The binder covers a patch of strands and loops on deoxyuridine 5'-triphosphate nucleotidohydrolase from Weeksellaceae, where isoleucines and leucines lie among charged side chains and accessible backbone groups. The binder is an antibody Fv. Its residues are marked HC (heavy chain) or LC (light chain), unmarked residues belong to the target, and numbering is sequential along each chain.

Target: MKVKVINISKHALPEYKTALSAGMDLTANIDAPIELKPLERRLIPTGLSIELPAGYEAQVRPRSGMALKYGLTCLNSPGTIDADYRGEIGVILANVSNEAVTINDGERIAQLVIAKHETVEWEESNALNETERGAGGFGSTGKQ

Starting design: VH: QVQLLESGAVLARPGTSVKISCKASGFIFKGYAMHWVKQRPGQGLEWIGGNDAKYGFTMYDPKFQGRVTITADTSTSTVFMELSSLRSEDTAVYYCAREYMFYLAYWGQGTLVTVSS VL: DIQMTQSPSSLSASVGDRVTITCKASQDRKNGLSWYQQKPEKAPKSLIYYASTLADGVPSRFSGSGSGTDYTLTISSLQPEDFATYYCLQKGSNPLTFGGGTKVEIK

Structure prediction before any mutation:
């Protein structure tokens, strides 16, 4: 599907690495290196804004390599980007290691996943159907 | 229609503080950055700082760091700017502006702050 | 900080003239540049964003161009309501920085 993007960053647009990739790497768009001390968090700009179609969200998720090697995570993972958001995509990067880590401009600091979602209307009820998980061998409360 | 309504003109003495407001209406307030811009009489525009309501983050020009506090109340769709230790050079019109797609798309009409002894 | 050098600082022109205003950034802006019009005692009004995209409701006689460090605002045929001061703004580095302004006056 096509998603409009505005890129004011110094860097190329994110891309899928393979035809079956679920996410794209997001890069830091910063003027100077940022040092993250142990337990420090920082909002890292990406210079990107997107227009998602209705029924879709974007998720900002940690990169496994950054998490394993440096102890860097996205503190609010997954960061949710609503279809009507037109602001800059930011990465709340946190250092959960015991060593300082430096983030340089253009480093791949997170991944972006585009996902379909549902919305609900609540139907308030005073009872729910039983299932096989919870009903001791009766998976549903059949009609009597 | 997006509208930004700023609070009224203020006359203040040096060394005091002023707090001005900017109320947004006609569009979704949450998730967009709100900015404050200063313009001294006969001078150009100068960015002071902003509040990003999506991430709950406030940013300032270092020149104003320590004297300016920008806050937001999402329940009333209002952003505030408080400027302390007022000086004569703080006499200016202060505009609020709403960022959209990386530009300042909507502007308040400005608040005149006059600092006089 | 990114410096935005706007030129000229003022110009005189007649209705119908083609007017060109330039803005030079101290480093590459990747089209993170916008243009604003301000009339005396009025708030600024957005004209152009992303270097070349016309904001809603702005007459087509306004156009933006440029890339990298050099950006231009053009008014193809100046109208009486276009006499104002024009500012560029860079977005992409904090602090955000405006050009010094260009006053367009009637000749």
């Amino acid at each position: 599907m096509k998603v409009k993007v505005i890129n004011i960053s110094k860097h190329a647009l994110p891309e899928y690495k393979t035809a079956l990739s679920a996410g794209m790497d997001l890069t830091a768009n910063i003027d100077a290196p940022i040092e993250l001390k142990p337990l420090e968090r920082r909002l890292i700009p990406t210079g990107l804004s997107i227009e998602l179609p209705a029924g879709y969200e974007a998720q900002v998720r940690p990169r496994s390599g950054m998490a394993l090697k440096y102890g860097l995570t996205c503190l609010n993972s997954p960061g949710t980007i609503d279809a009507d958001y037109r602001g800059e995509i930011g990465v709340i990067l946190a250092n959960v290691s015991n060593e300082a880590v430096t983030i340089n401009d253009g480093e791949r600091i997170a991944q972006l996943v585009i996902a379909k979602h549902e919305t609900v209307e609540w139907e308030e009820s005073n009872a729910l159907n039983e299932t096989e998980r919870g009903a001791g061998g009766f998976g549903s409360t059949g009609k009597q | 229609q997006v509208q930004l309504l700023e609070s009224g003109a203020v006359l203040a003495r040096p060394g005091t503080s002023v707090k001005i407001s900017c109320k947004a209406s006609g569009f979704i307030f949450k998730g967009y950055a709100m900015h404050w811009v200063k313009q001294r009489p006969g001078q150009g525009l100068e960015w002071i700082g902003g509040n990003d309501a999506k991430y709950g983050f406030t940013m300032y020009d270092p020149k104003f760091q320590g004297r300016v506090t920008i806050t937001a109340d999402t329940s009333t769709s209002t952003v505030f700017m408080e400027l302390s230790s007022l000086r004569s050079e703080d006499t200016a019109v202060y505009y609020c502006a709403r960022e959209y797609m990386f530009y300042l798309a909507y502007w308040g009409q400005g608040t005149l702050v006059t600092v006089s002894s | 900080d990114i410096q935005m050098t706007q030129s000229p600082s003022s110009l005189s022109a007649s209705v119908g003239d083609r007017v060109t205003i330039t803005c030079k950034a101290s480093q590459d802006r990747k089209n993170g540049l916008s243009w604003y019009q301000q009339k005396p005692e009025k708030a600024p009004k957005s004209l152009i964003y992303y270097a070349s995209t016309l904001a809603d409701g702005v007459p087509s006689r306004f156009s933006g161009s440029g890339s990298g460090t050099d950006y231009t605002l053009t008014i193809s045929s100046l109208q009486p309501e276009d006499f104002a001061t024009y500012y560029c703004l860079q977005k992409g580095s904090n602090p955000l920085t405006f050009g010094g302004g260009t006053k367009v006056e009637i000749k």

All structures and outcomes here are computed predictions, untested by experiment. Each trial makes replacements in the template, the best design so far.

## Trial 1

What is the verdict on HC Phe102Trp, LC Tyr49Arg and LC Tyr50Trp: tighter, looser or the same binding?

Result: Predicted to be far looser. In the template, HC Phe102 in CDR-H3 nestles against Ile6, Ile8, Gly47, Leu48, Ser49 and Glu88. LC Tyr50 shares both isoleucines and hydrogen-bonds to the Asn7 backbone, while framework LC Tyr49 grazes Ile6. Larger rings may crowd this patch, but the variant has no reliable placement to inspect.

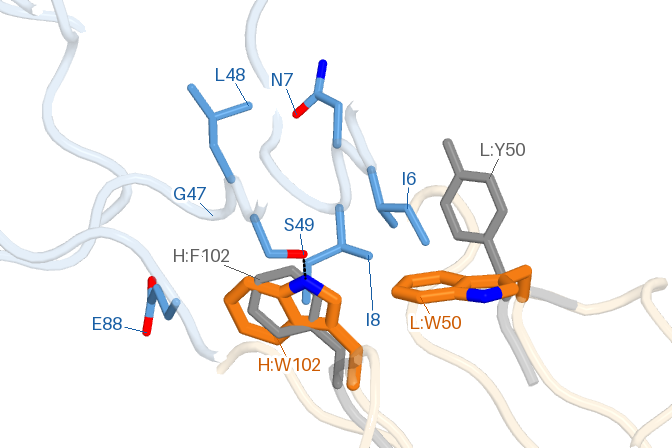
HC Phe102Trp and LC Tyr50Trp near Ile6 and Ile8, with old side chains gray, new ones orange and target residues blue. These views use one predicted model apiece and draw its polar contacts as dashes; only those that persist from model to model count as bonds in the text.

## Trial 2

Do HC Phe102Asn and LC Gln27Tyr give the target a stronger partner than the template?

Result: No, a far weaker one is predicted, with no settled binding arrangement. LC Gln27 has no lasting contact to lose, so the likelier cause is trading the hydrophobic HC Phe102 ring for a small polar amide.

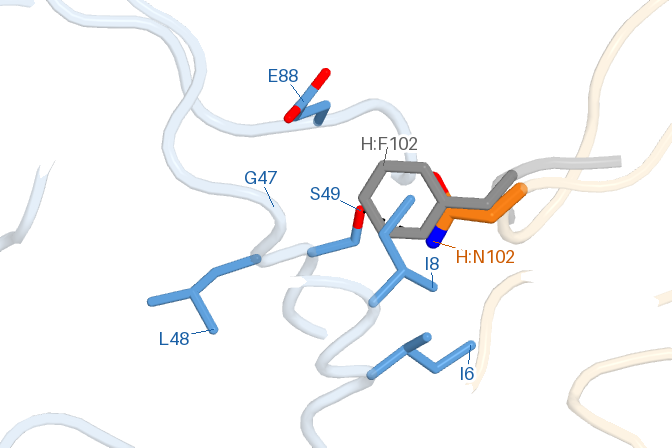
HC Phe102Asn beside Ile6, Ile8 and Leu48.

## Trial 3

Would HC Ile28Glu with HC Tyr55Ser improve, impair or maintain binding?

Result: The pair is expected to impair it. HC Tyr55 in CDR-H2 lies against Leu43, Gly90 and Ile92 and hydrogen-bonds to the Gly90 backbone, whereas serine merely brushes Leu43. HC position 28 loses its slight touch on Asp84, and HC Lys54 leaves Tyr85. New contacts from HC Gly31 and HC Tyr32 to Tyr85, and from LC Asn94 to Asp31, apparently cannot compensate.

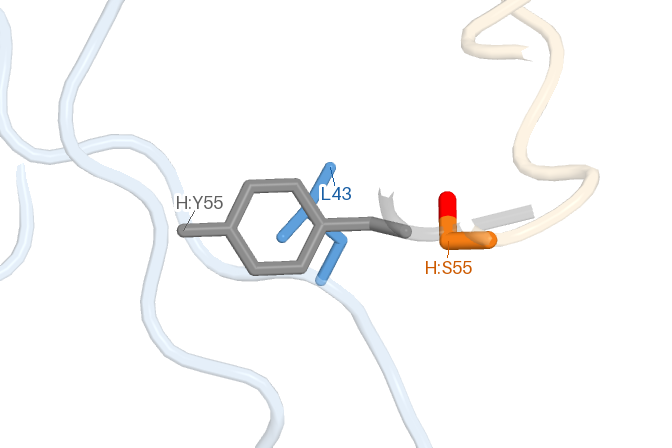
HC Tyr55Ser near Leu43, with the old binder laid onto the new pose.

## Trial 4

Is binding tighter, looser or the same with HC Phe57Arg, LC Asn31Tyr and LC Lys91Ile?

Result: Far looser, by prediction. HC Phe57 rests on Leu43, and both original LC residues skim Ile8. Putting charge beside a leucine or changing the shapes around Ile8 could hurt, but no dependable complex emerges to distinguish these causes.

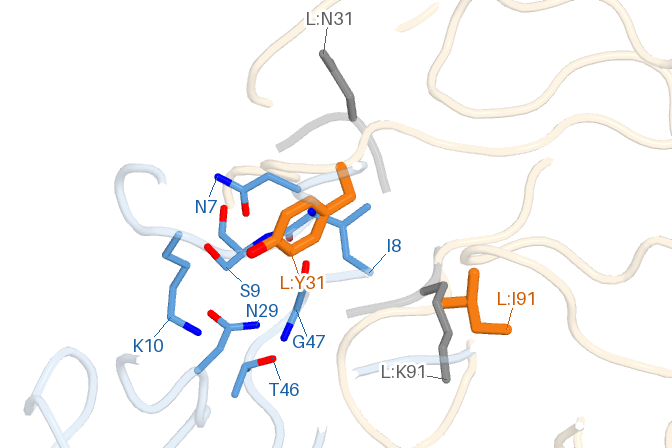
LC Asn31Tyr and LC Lys91Ile near Ile8 and Asn29, overlaid on the template's pose.

## Trial 5

Does the target gain a stronger partner from HC Gly31Pro and LC Lys30Asp?

Result: No, the modelled partner is much weaker and its position uncertain. LC Lys30 in CDR-L1 stretches along Ile8, Ser9 and Lys10, which short, negative aspartate may fail to cover. Proline could also distort CDR-H1 where HC Gly31 lightly meets Tyr85.

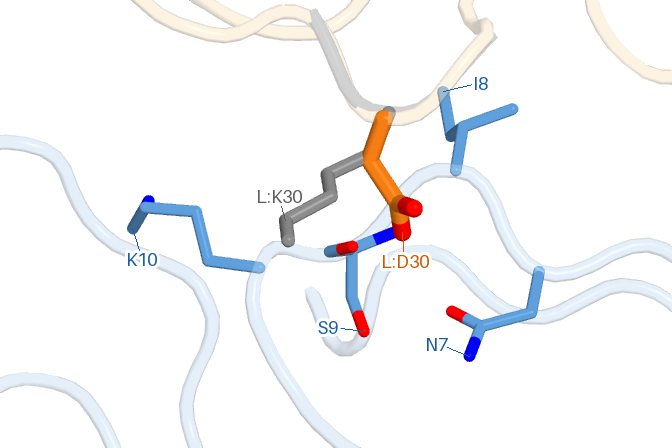
LC Lys30Asp near Ile8, Ser9 and Lys10, overlaid on the template's pose.

## Trial 6

Should HC Phe57Tyr with HC Phe102Trp improve, impair or maintain binding?

Result: Computed binding is greatly impaired, with no clear docking. One replacement adds a hydroxyl near Leu43, and the other enlarges the ring facing Ile6 and Ile8. A second setback involving HC Trp102 suggests limited room there, although neither trial isolates it.

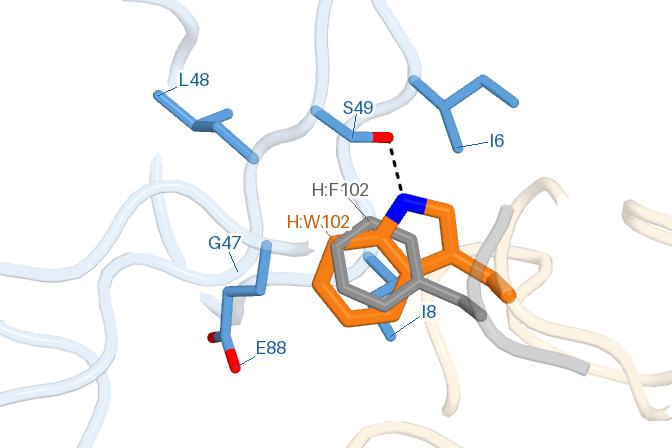
HC Phe102Trp beside Ile6, Ile8 and Gly47.

## Trial 7

Tighter, looser or the same: what follows from HC Tyr55Leu and HC Phe102Leu?

Result: Much looser binding is predicted, and the new contacts are unresolved. Leucine is hydrophobic but offers neither a flat face nor a hydroxyl for the Gly90 backbone. Hydrophobicity alone seems insufficient at one or both sites.

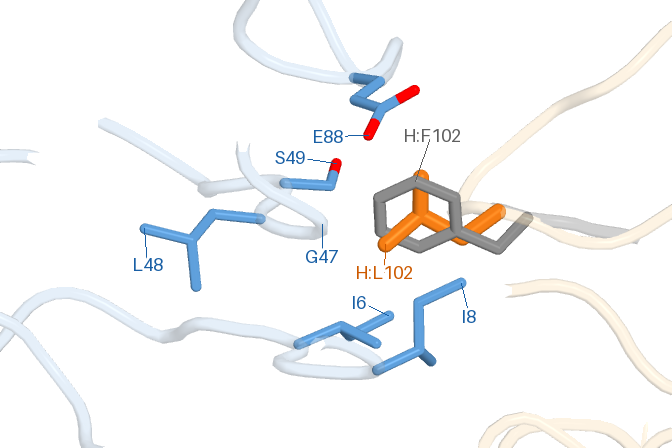
HC Phe102Leu beside Ile6, Ile8 and Leu48.

## Trial 8

Can you tell whether HC Tyr100Asn and LC Lys30Arg make a stronger partner?

Result: Yes, a stronger one is predicted, and it becomes the template. LC Arg30 keeps lysine's contacts with Ile8, Ser9 and Lys10 and adds a hydrogen bond to the Ser9 backbone. HC Asn100 only grazes Arg86, against which tyrosine packs, and HC Tyr32 also stops packing there. The longer reach and extra hydrogen-bond donors of LC Arg30 may outweigh these losses, though either replacement could contribute.

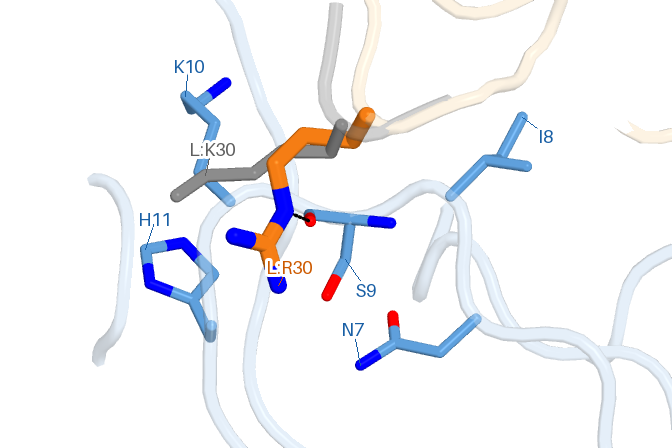
LC Lys30Arg beside Ile8, Ser9 and Lys10.

## Trial 9

Do you expect HC Tyr55Ile and LC Arg30Leu to improve, impair or maintain binding?

Result: They sharply impair predicted binding, leaving no trustworthy arrangement. Neither new side chain can form the template's hydrogen bonds to the Gly90 and Ser9 backbones, so two separate anchors probably suffer together.

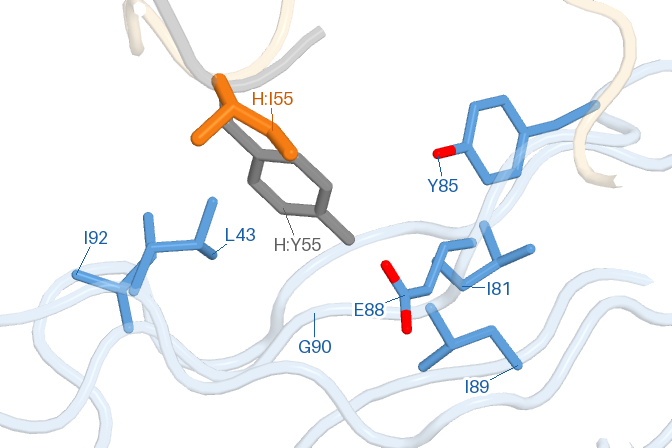
HC Tyr55Ile near Leu43, Gly90 and Ile92, overlaid on the template's pose.

## Trial 10

What is your verdict on LC Arg30Ile with LC Gly32Met: tighter, looser or the same?

Result: Far looser in the model, which cannot place the variant reliably. Branched isoleucine lacks arginine's reach and its bond to Ser9. Methionine may also crowd the spot where LC Gly32 just reaches Ile8.

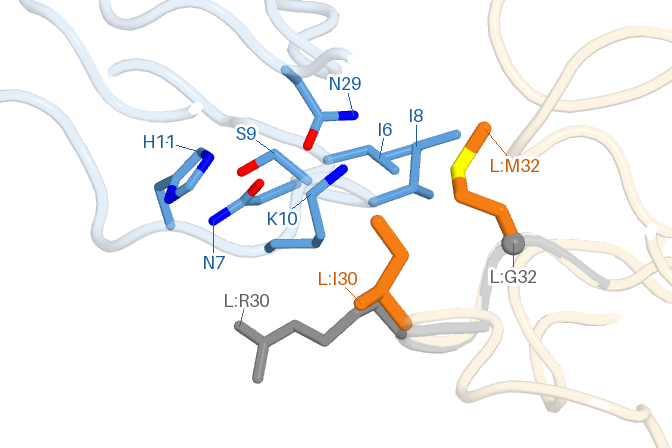
LC Arg30Ile and LC Gly32Met near Ile8 and Ser9, overlaid on the template's pose.

## Trial 11

Would HC Tyr55Ile and HC Phe57Ile offer the target a stronger partner?

Result: No, a much weaker one is expected, with no well-defined complex. Both rings covering Leu43 disappear, along with the hydroxyl available to Gly90. Isoleucine probably cannot reproduce their combined surface.

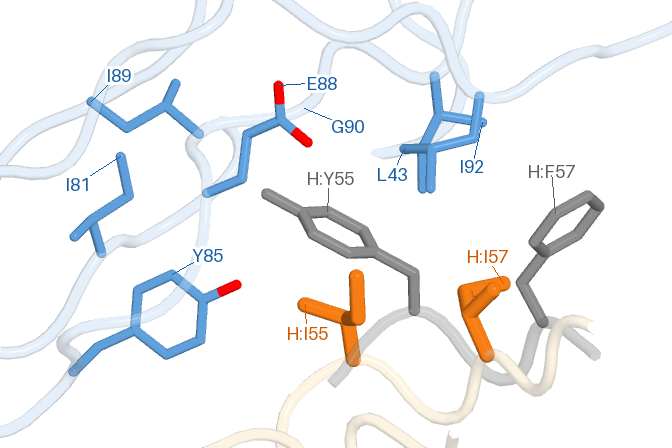
HC Tyr55Ile and HC Phe57Ile near Leu43, Gly90 and Ile92.

## Trial 12

Is binding improved, impaired or maintained by LC Lys91Leu and LC Gly92Glu?

Result: Severely impaired, according to the prediction. Both original CDR-L3 residues brush Ile8, and LC Gly92 also skims Asn29. Making the loop more negative near Asp31 and Glu88 may be costly, as may losing glycine's flexibility, but the variant's geometry is too uncertain to tell.

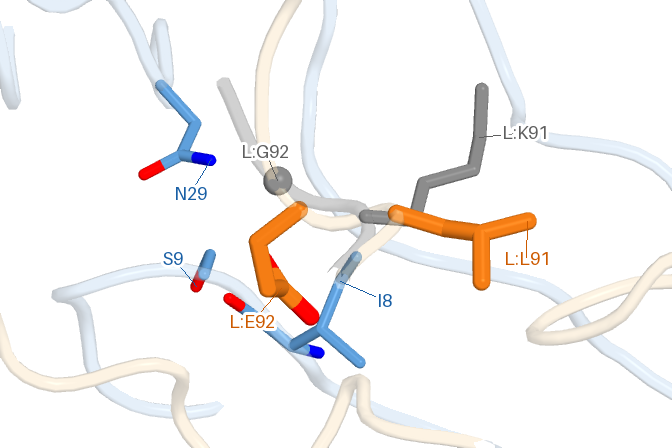
LC Lys91Leu and LC Gly92Glu near Ile8 and Asn29, overlaid on the template's pose.

## Trial 13

Do HC Asp52Asn and HC Asn100Gln leave binding tighter, looser or the same?

Result: Tighter, as computed, and both enter the template. HC position 52 sheds a negative charge but has no persistent target contact before or after. HC Gln100, like asparagine, only brushes Arg86. Elsewhere, LC Tyr49 settles against Ile6. The replaced residues' own contacts do not explain the gain.

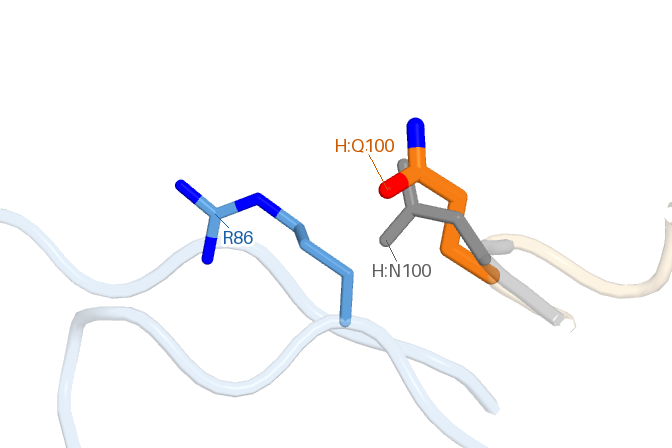
HC Asn100Gln beside Arg86.

## Trial 14

Is the antibody a stronger partner with HC Phe57Ser and LC Arg30Thr?

Result: No, it is predicted to be far weaker, without a convincing placement. In this template HC Phe57 covers Leu43 and LC Arg30 leans on Ile8. The small polar substitutes probably fall short of these hydrophobic side chains.

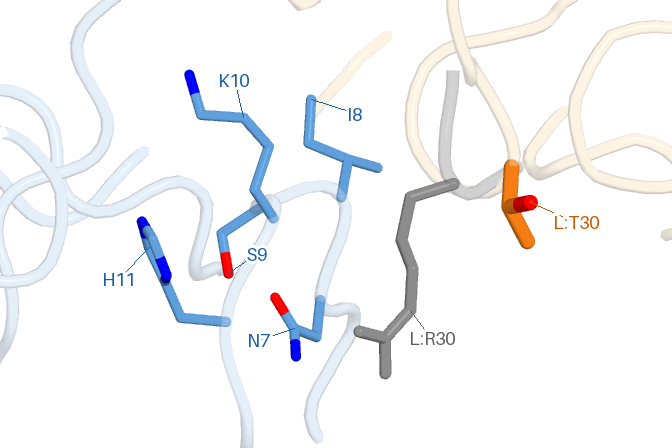
LC Arg30Thr near Ile8, Ser9 and Lys10, overlaid on the template's pose.

## Trial 15

Will HC Lys54His, HC Phe57Tyr and LC Lys91Arg improve, impair or maintain binding?

Result: They roughly maintain predicted binding, so the template stays. LC Arg91 trades lysine's packing on Ile8 for a salt bridge with Glu88. HC His54 retains contact with Tyr85 but loses lysine's hydrogen bond to the Thr80 backbone, so gains and losses may cancel. HC Tyr57 still covers Leu43, which points toward tryptophan as the difficulty in trial 6.

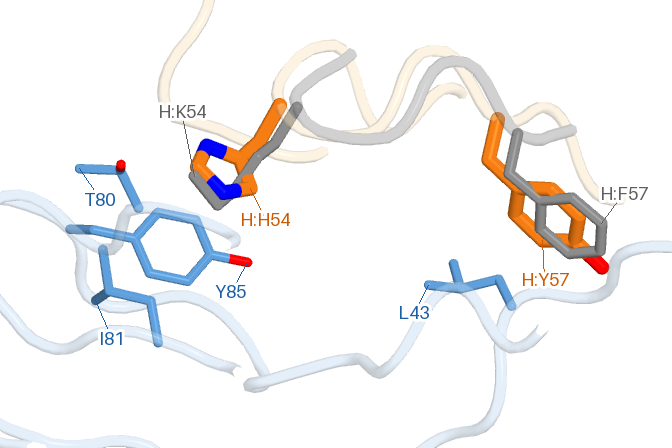
HC Lys54His and HC Phe57Tyr near Leu43, Thr80 and Tyr85.

## Trial 16

How do you judge HC Ile28Thr, HC Ala105Asp and LC Lys91Arg: tighter, looser or the same?

Result: Tighter binding is predicted, and all three are kept. LC Arg91 now forms the Glu88 salt bridge while preserving the packing on Ile8, and HC Gln100 closes against Arg86. Neither replaced HC position holds a steady target contact before or after. The salt bridge, with HC Lys54 retained, is a plausible cause, though indirect help from the HC replacements remains possible.

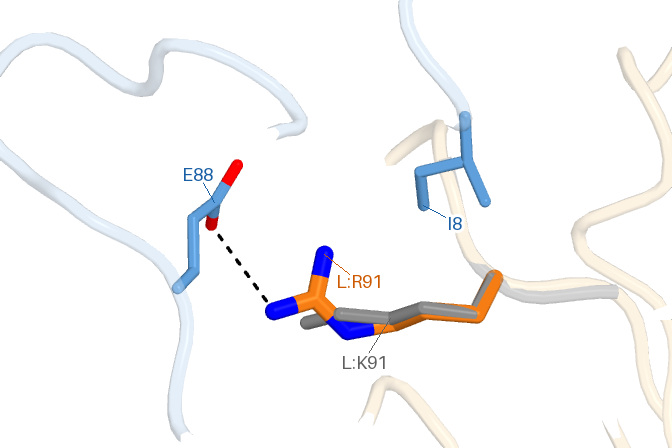
LC Lys91Arg beside Ile8 and Glu88.

## What the target wants

The best design comes from trial 16 and is predicted to bind far better than the start. It carries HC Ile28Thr, HC Asp52Asn, HC Tyr100Gln, HC Ala105Asp, LC Lys30Arg and LC Lys91Arg.

Final design: VH: QVQLLESGAVLARPGTSVKISCKASGFTFKGYAMHWVKQRPGQGLEWIGGNNAKYGFTMYDPKFQGRVTITADTSTSTVFMELSSLRSEDTAVYYCAREQMFYLDYWGQGTLVTVSS VL: DIQMTQSPSSLSASVGDRVTITCKASQDRRNGLSWYQQKPEKAPKSLIYYASTLADGVPSRFSGSGSGTDYTLTISSLQPEDFATYYCLQRGSNPLTFGGGTKVEIK

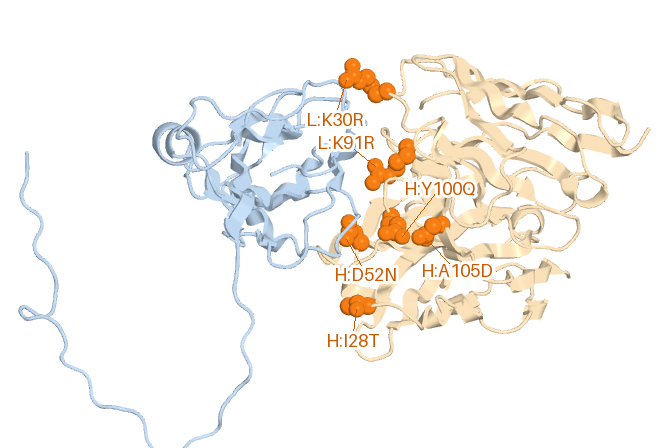
The final complex, with the target pale blue, the binder pale orange and side chains that differ from the start as orange spheres.

The predictions favor aromatic rings on two hydrophobic patches: HC Phe102 and LC Tyr50, joined by HC Met101, over Ile6 and its neighbors, and HC Tyr55 with phenylalanine or tyrosine at HC position 57 around Leu43.

Around these they favor long, positive side chains that combine packing with polar bonding: LC Arg30 along Ile8 to Lys10, LC Arg91 between Ile8 and Glu88, and HC Lys54 at Thr80 and Tyr85. LC Ser93 supplies a hydrogen bond to Asp31, and glutamine suffices at HC position 100 beside Arg86.

Because every trial combines replacements, individual preferences remain inferences. Still, the predictions argue against resizing HC Phe102, removing the rings at HC positions 55 and 57, shortening or neutralizing LC positions 30 and 91, and replacing glycines at the interface.